# Substitutions in a minibinder against a bacterial DUF3052 domain-containing protein

The binder covered a surface of the target, a bacterial DUF3052 domain-containing protein, made up of an exposed β-strand and the loops around it. The strand offered backbone hydrogen-bonding groups and a mixture of hydrophobic and charged side chains, while the loops were largely polar.

Target sequence: MSAIFKKLNLKHESAVLVLNAPASFEPELAALAGPQILRRLDEANSPEFVLAFVTRLTEVEALSAQLLGRLEGDAKLWFAYPKQSSKRLSCDFHRDTGWQALAAAGFESVRMVAIDEDWSALRFRKSAYVKTAKA

Starting 71-residue minibinder: QPPRVTEKEAQQRADELEEKNNHPDIEQRRKWEEVGGKRRLVVRFYFPNGNVETNIFEQDGDLYVHIERKQ

A model of the two together, with the target as the first chain:
């Protein structure tokens, strides 16, 4: 299994939905064996594993409106975004403030993973599945 | 005395803490909040044994200090 997808906690999911993958990530997808790789929302009714690349807040908002209602249970949802340190990519939102659309839909970020020198990814989970501090 | 850092450096320190605790069984919760007119970047890690580690970067003027770590 790809080291990146192992970091993203891909396990036994039969399909992965990958949206807006940059050219730099295509070799990772070509090397991934096992799951079917889907590239469009209309190919997946209830995706169990999603990796969406975004560089603009409008993309975060549009994908949230189209995708979040399709997720059932504790699906693995990752948004990848440009690192502040990237010399090649720009991002018009900050990782701490750009996720209001997900928060409004009841999702919380729970884990950050570095993909490469240009991209980080955040996992989001529905509030019902996140750990909470006791009392 | 704890180092005083810019907001960007505090965010980078928080990113480093997340990378240090980067494991599927450790949940990370990170948010900005305001307490007494001061902004705080709070990063919590929830460990499998039930321990919770809290890291706070609190505003002090135009800079931030890492003021607290509790379990």
């Amino acid at each position: 299994m790809s080291a990146i997808f192992k970091k993203l906690n891909l396990k036994h999911e039969s399909a992965v939905l990958v949206l807006n993958a940059p050219a730099s990530f295509e070799p990772e997808l070509a090397a991934l064996a096992g799951p079917q790789i889907l590239r469009r929302l209309d190919e997946a009714n209830s995706p169990e594993f999603v990796l969406a690349f975004v560089t603009r807040l409008t993309e975060v908002e549009a994908l949230s409106a189209q995708l979040l209602g399709r997720l059932e249970g504790d699906a693995k949802l990752w948004f990848a975004y440009p690192k502040q340190s990237s010399k090649r990519l720009s991002c018009d939102f900050h990782r701490d403030t750009g996720w209001q659309a997900l928060a409004a839909a009841g999702f919380e970020s729970v884990r950050m993973v570095a993909i490469d020198e240009d991209w980080s990814a955040l996992r989001f989970r529905k509030s019902a599945y996140v750990k909470t501090a006791k009392a | 005395q704890p180092p005083r850092v810019t907001e960007k450096e505090a965010q980078q320190r928080a990113d480093e803490l997340e990378e240090k605790n980067n494991h599927p069984d450790i949940e990370q919760r990170r948010k900005w909040e305001e307490v007494g007119g001061k902004r705080r970047l709070v990063v919590r890690f929830y460990f499998p044994n039930g321990n919770v580690e809290t890291n706070i970067f609190e505003q002090d003027g135009d800079l931030y200090v890492h003021i607290e770590r509790k379990q």

All structures, and all gains, losses and neutral effects described here, were computed rather than measured.

In the starting model, the binder met the target mainly through its first helix, its first strand and the loop between them. Each variant introduced one substitution into the best design so far.

## Glutamate 18 to aspartate

The variant with glutamate 18 changed to aspartate was predicted to bind the target worse. Glu18, in the binder's first helix, formed a salt bridge with target Arg95 and rested against target Met112. Aspartate kept both interactions, so the contacts alone did not explain the loss, although its shorter side chain may have made them with poorer geometry.

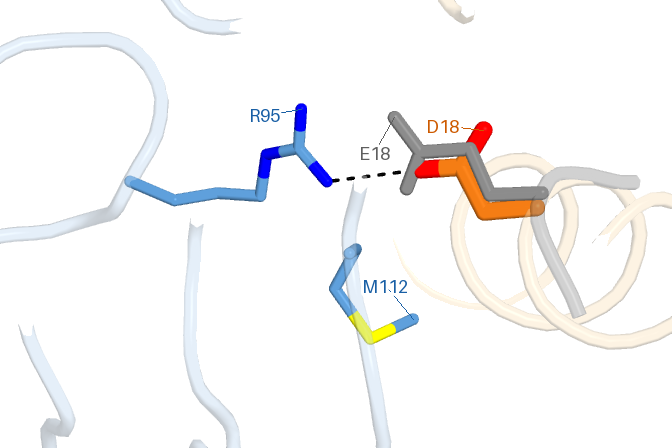
Glutamate 18 (gray) to aspartate (orange), with target Arg95 and Met112 in blue. These views use one predicted model apiece and draw its polar contacts as dashes; a bond that most other predictions lack is treated as absent in the text.

## Glutamine 71 to arginine

Changing glutamine 71 to arginine left predicted binding essentially unchanged. The binder's terminal glutamine, in its fourth strand, had no persistent contact with the target, and arginine only grazed target Lys134. A new contact between binder Val52 and target Ala133 brought no evident benefit, and Gln71 was retained.

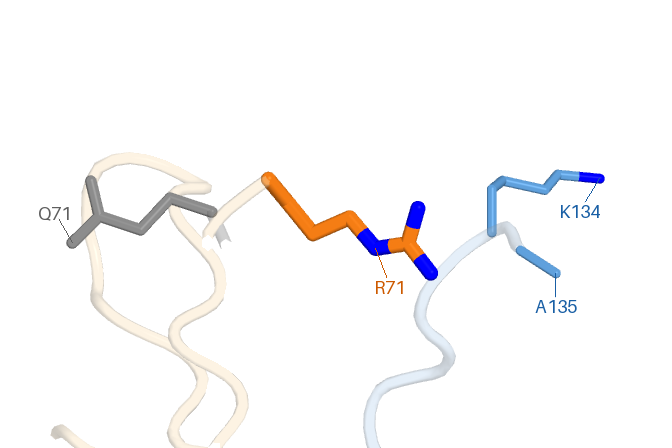
Glutamine 71 to arginine, with target Lys134 and Ala135.

## Tryptophan 32 to asparagine

The tryptophan 32 to asparagine variant was modelled as a worse binder than the best design so far. Trp32, in the first strand, lay against target Asp96 and hydrogen-bonded to it, whereas asparagine scarcely reached that residue. The large indole ring probably supplied reach and contact area that a small amide could not.

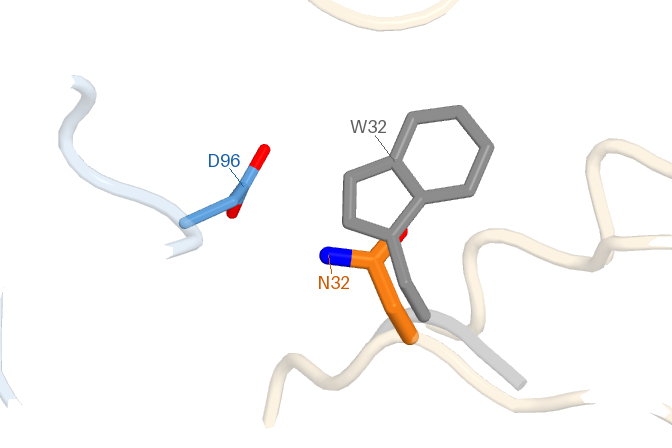
Tryptophan 32 to asparagine, with target Asp96.

## Arginine 30 to alanine

The arginine 30 to alanine variant was predicted to bind far worse. Arg30, also in the first strand, formed a salt bridge with target Asp96 and lay alongside target Arg95 despite their shared positive charge. The alanine variant could not be placed reliably on the target, plausibly because a methyl group offered neither the charge nor the packing surface.

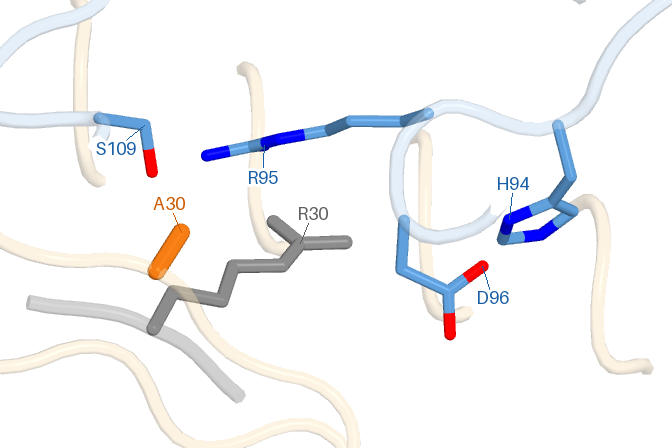
Arginine 30 to alanine, with target His94, Arg95, Asp96 and Ser109.

## Glutamine 28 to glutamate

Changing glutamine 28 to glutamate resulted in a computed loss of binding. Gln28 joined the binder's first strand to the target's strand, pairing backbone to backbone with target Val110, contacting Arg111 and hydrogen-bonding to the backbone of Met112. No dependable arrangement emerged for the variant. Unlike an amide, a carboxylate cannot donate a hydrogen bond and is costly to bury, which may have made it a poor partner for the target backbone.

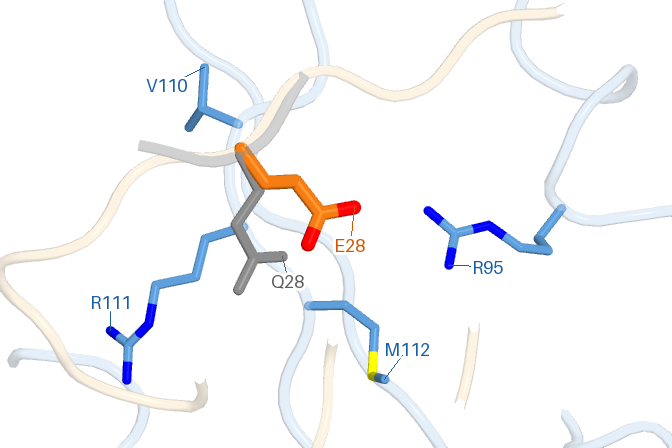
Glutamine 28 to glutamate, with target Arg95, Val110, Arg111 and Met112.

## Glutamate 18 to tyrosine

The glutamate 18 to tyrosine variant was a far worse predicted binder than the best design so far. Its position on the target was uncertain. A neutral ring could not replace the salt bridge to target Arg95, and its bulk may have fitted badly beside target Met112.

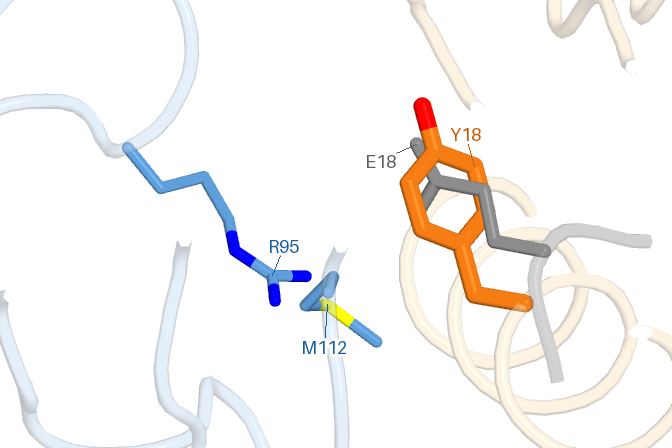
Glutamate 18 to tyrosine, with target Arg95 and Met112.

## Arginine 13 to isoleucine

The arginine 13 to isoleucine variant was expected to bind about equally well and was not kept. Although position 13 lay in the first helix, neither side chain made lasting contact with the target, consistent with the neutral result.

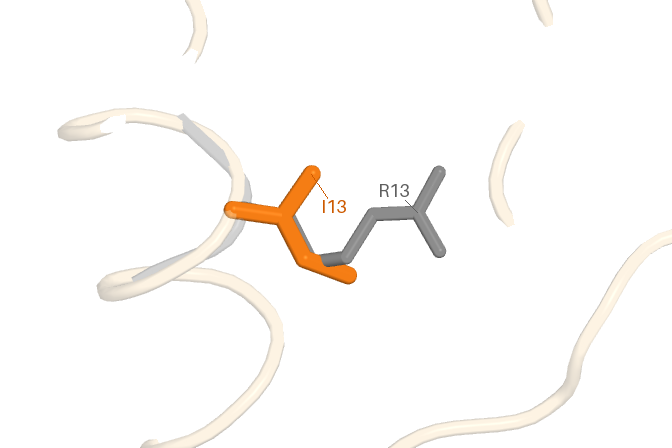
Arginine 13 to isoleucine, with no target residue near enough to be shown.

## Glutamine 11 to glutamate

Changing glutamine 11 to glutamate made no appreciable difference to modelled binding. Gln11, in the first helix, rested against target His94. Glutamate formed a hydrogen bond with that histidine but also brought a negative charge near target Asp96. These effects may have cancelled, and the starting sequence remained the best design so far.

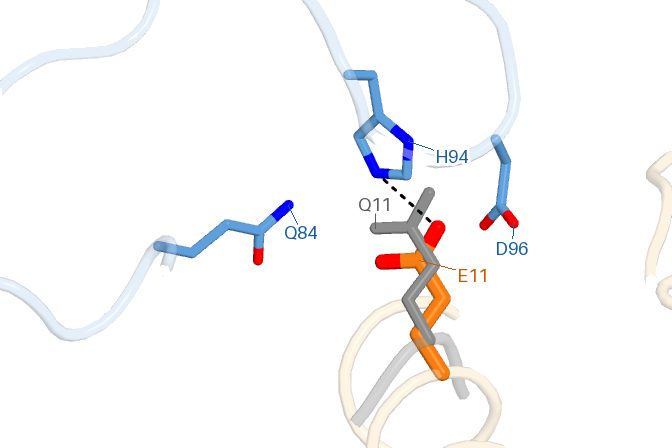
Glutamine 11 to glutamate, with target Gln84, His94 and Asp96.

## Glutamate 27 to leucine

The glutamate 27 to leucine variant was predicted to be a far better binder and became the best design so far. In the first strand, Glu27 had lain against target Val110, Val130 and Lys131 and hydrogen-bonded to the Lys131 backbone. Leucine kept the valine contacts and touched target Thr132 in place of Lys131. A hydrophobic side chain probably suited the valines much better than a carboxylate, which must shed water to sit there.

Contacts also shifted elsewhere. Binder Gln11 gained a hydrogen bond to target Gln84, binder Asp15 met target Met112, and binder Glu19 formed a salt bridge with target Lys7. Binder Arg29 lost its hydrogen bond to the target's Lys131 backbone, and binder Tyr46 lost contact with target Lys131 and Ala133. Leu27 was carried forward.

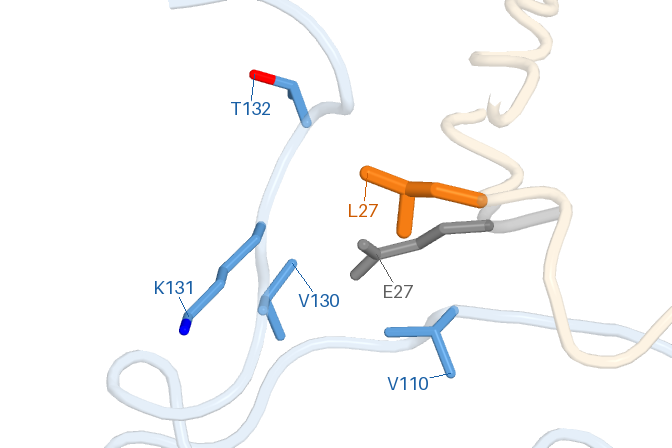
Glutamate 27 to leucine, with target Val110, Val130, Lys131 and Thr132.

## Glutamate 18 to valine

The glutamate 18 to valine variant was computed to bind far worse than the Leu27 design. Glu18 had still engaged target Arg95 and Met112, whereas valine yielded no trustworthy model of the complex. Together with aspartate and tyrosine, this suggested that negative charge mattered most here, with glutamate's length a further advantage.

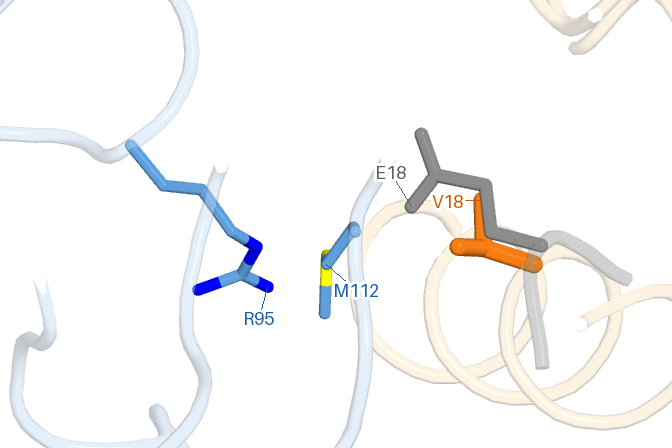
Glutamate 18 to valine, with target Arg95 and Met112.

## Arginine 30 to glutamine

Changing arginine 30 to glutamine weakened predicted binding. Glutamine stayed against target Arg95 but gave up the salt bridge to target Asp96. Hydrogen bonds from binder Trp32 to target Asp96 and from binder Gln11 to target Gln84 also disappeared. Any relief of repulsion from Arg95 apparently failed to compensate.

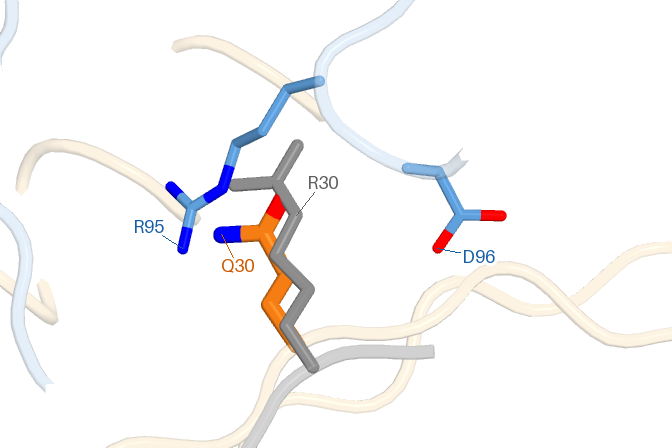
Arginine 30 to glutamine, with target Arg95 and Asp96.

## Arginine 29 to methionine

The arginine 29 to methionine variant was modelled as a far worse binder than the best design so far. From the first strand, Arg29 formed a salt bridge with target Glu108 and a hydrogen bond to the backbone of target Ser109. The variant had no well-defined placement. Methionine is long but uncharged, so the loss of these polar interactions was a likely cause.

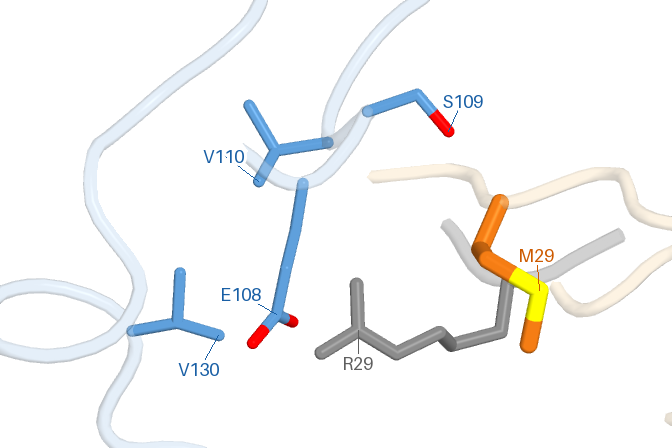
Arginine 29 to methionine, with target Glu108, Ser109, Val110 and Val130.

## Arginine 30 to asparagine

The arginine 30 to asparagine variant was predicted to bind far worse. Like glutamine, asparagine still touched target Arg95, but the salt bridge to target Asp96 and the same Trp32 and Gln11 hydrogen bonds from the binder were lost. The contacts did not distinguish the two amides. The larger penalties for asparagine and alanine suggested that length counted as well as charge.

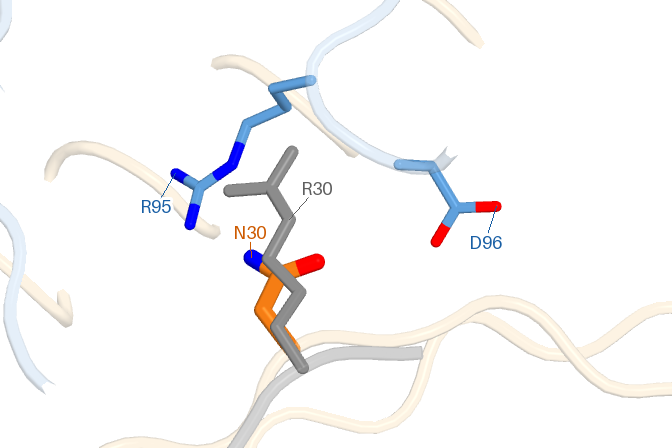
Arginine 30 to asparagine, with target Arg95 and Asp96.

## Proline 48 to phenylalanine

Changing proline 48 to phenylalanine left computed binding about the same, and proline was retained. Neither residue at this loop position engaged the target consistently. The salt bridge between binder Glu19 and target Lys7 disappeared without evident cost, suggesting that it contributed little.

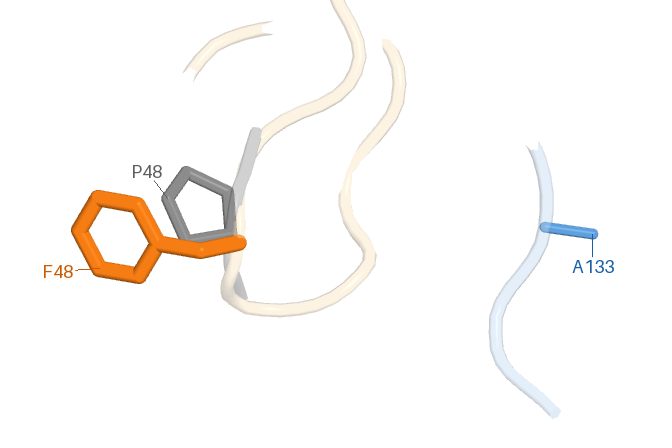
Proline 48 to phenylalanine, with target Ala133.

## Glutamine 11 to arginine

The glutamine 11 to arginine variant was a better predicted binder than the best design so far, and Arg11 was carried forward with Leu27. Gln11 had hydrogen-bonded to target Gln84 and His94; arginine kept the bond to Gln84 and lay against His94. Its positive charge may have suited nearby target Asp96 better than glutamate's negative charge had, although no salt bridge to it appeared.

Further along the helix, binder Glu19 settled against target Met112 and Val113 and hydrogen-bonded to Ser120, giving up its links to target Lys7 and the Ala114 backbone. Binder Asp15 lost its salt bridge with target Arg95. The gain may therefore have partly reflected a different fit of the helix.

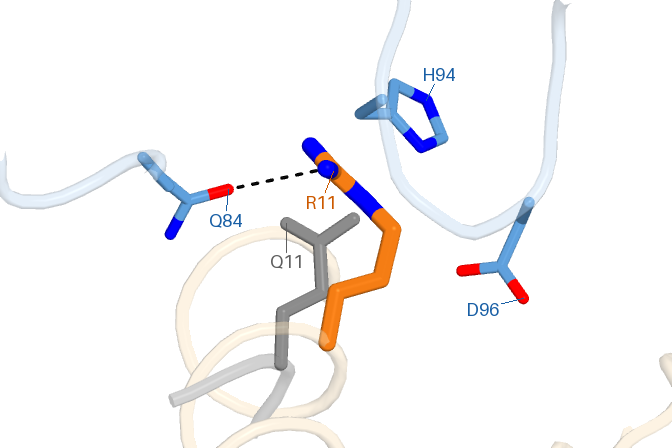
Glutamine 11 to arginine, with target Gln84, His94 and Asp96.

## Isoleucine 26 to valine

The isoleucine 26 to valine variant was expected to bind about equally well and was not adopted. In the loop before the first strand, both residues only brushed target Val110 and Arg111, so the smaller side chain probably gave up little.

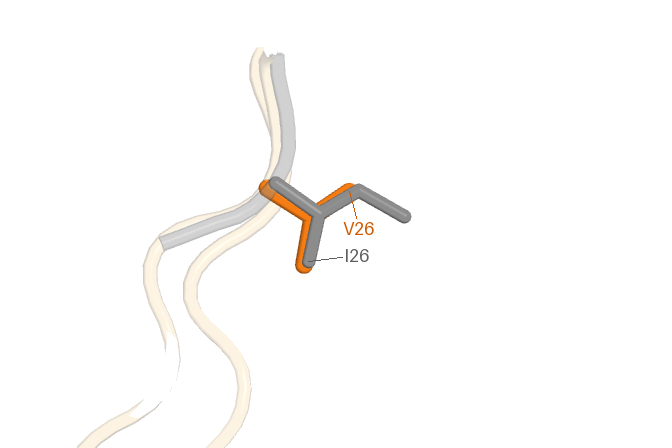
Isoleucine 26 to valine, with no target residue close enough to be drawn.

## The final design and what the predictions favored

The best design overall combined glutamate 27 to leucine with glutamine 11 to arginine. It was predicted to bind far better than the starting design, and its interface was modelled with confidence.

Final sequence: QPPRVTEKEARQRADELEEKNNHPDILQRRKWEEVGGKRRLVVRFYFPNGNVETNIFEQDGDLYVHIERKQ

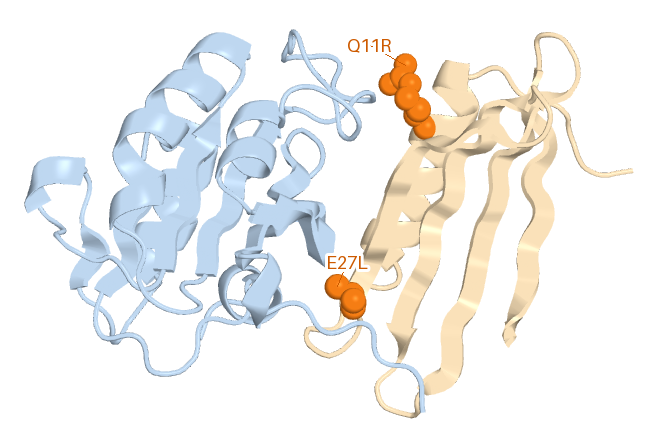
The final complex, with the target in pale blue, the binder in pale orange and the substituted Arg11 and Leu27 side chains as orange spheres.

Along the binder's first strand, the predictions favored a hydrophobic leucine at 27 against target Val110 and Val130, a neutral glutamine at 28 bonded to the target's strand, arginines at 29 and 30 paired with target Glu108 and Asp96 respectively, and a large tryptophan at 32 against Asp96. In the first helix, they favored glutamate at 18 for target Arg95 and arginine at 11 beside target Gln84 and His94.

They disfavored acidic residues at binder positions 27 and 28, uncharged replacements at 18, 29 and 30, and shorter side chains at 18, 30 and 32. The substitutions tried at positions 13, 26, 48 and 71, which had little or no contact with the target, offered no predicted advantage.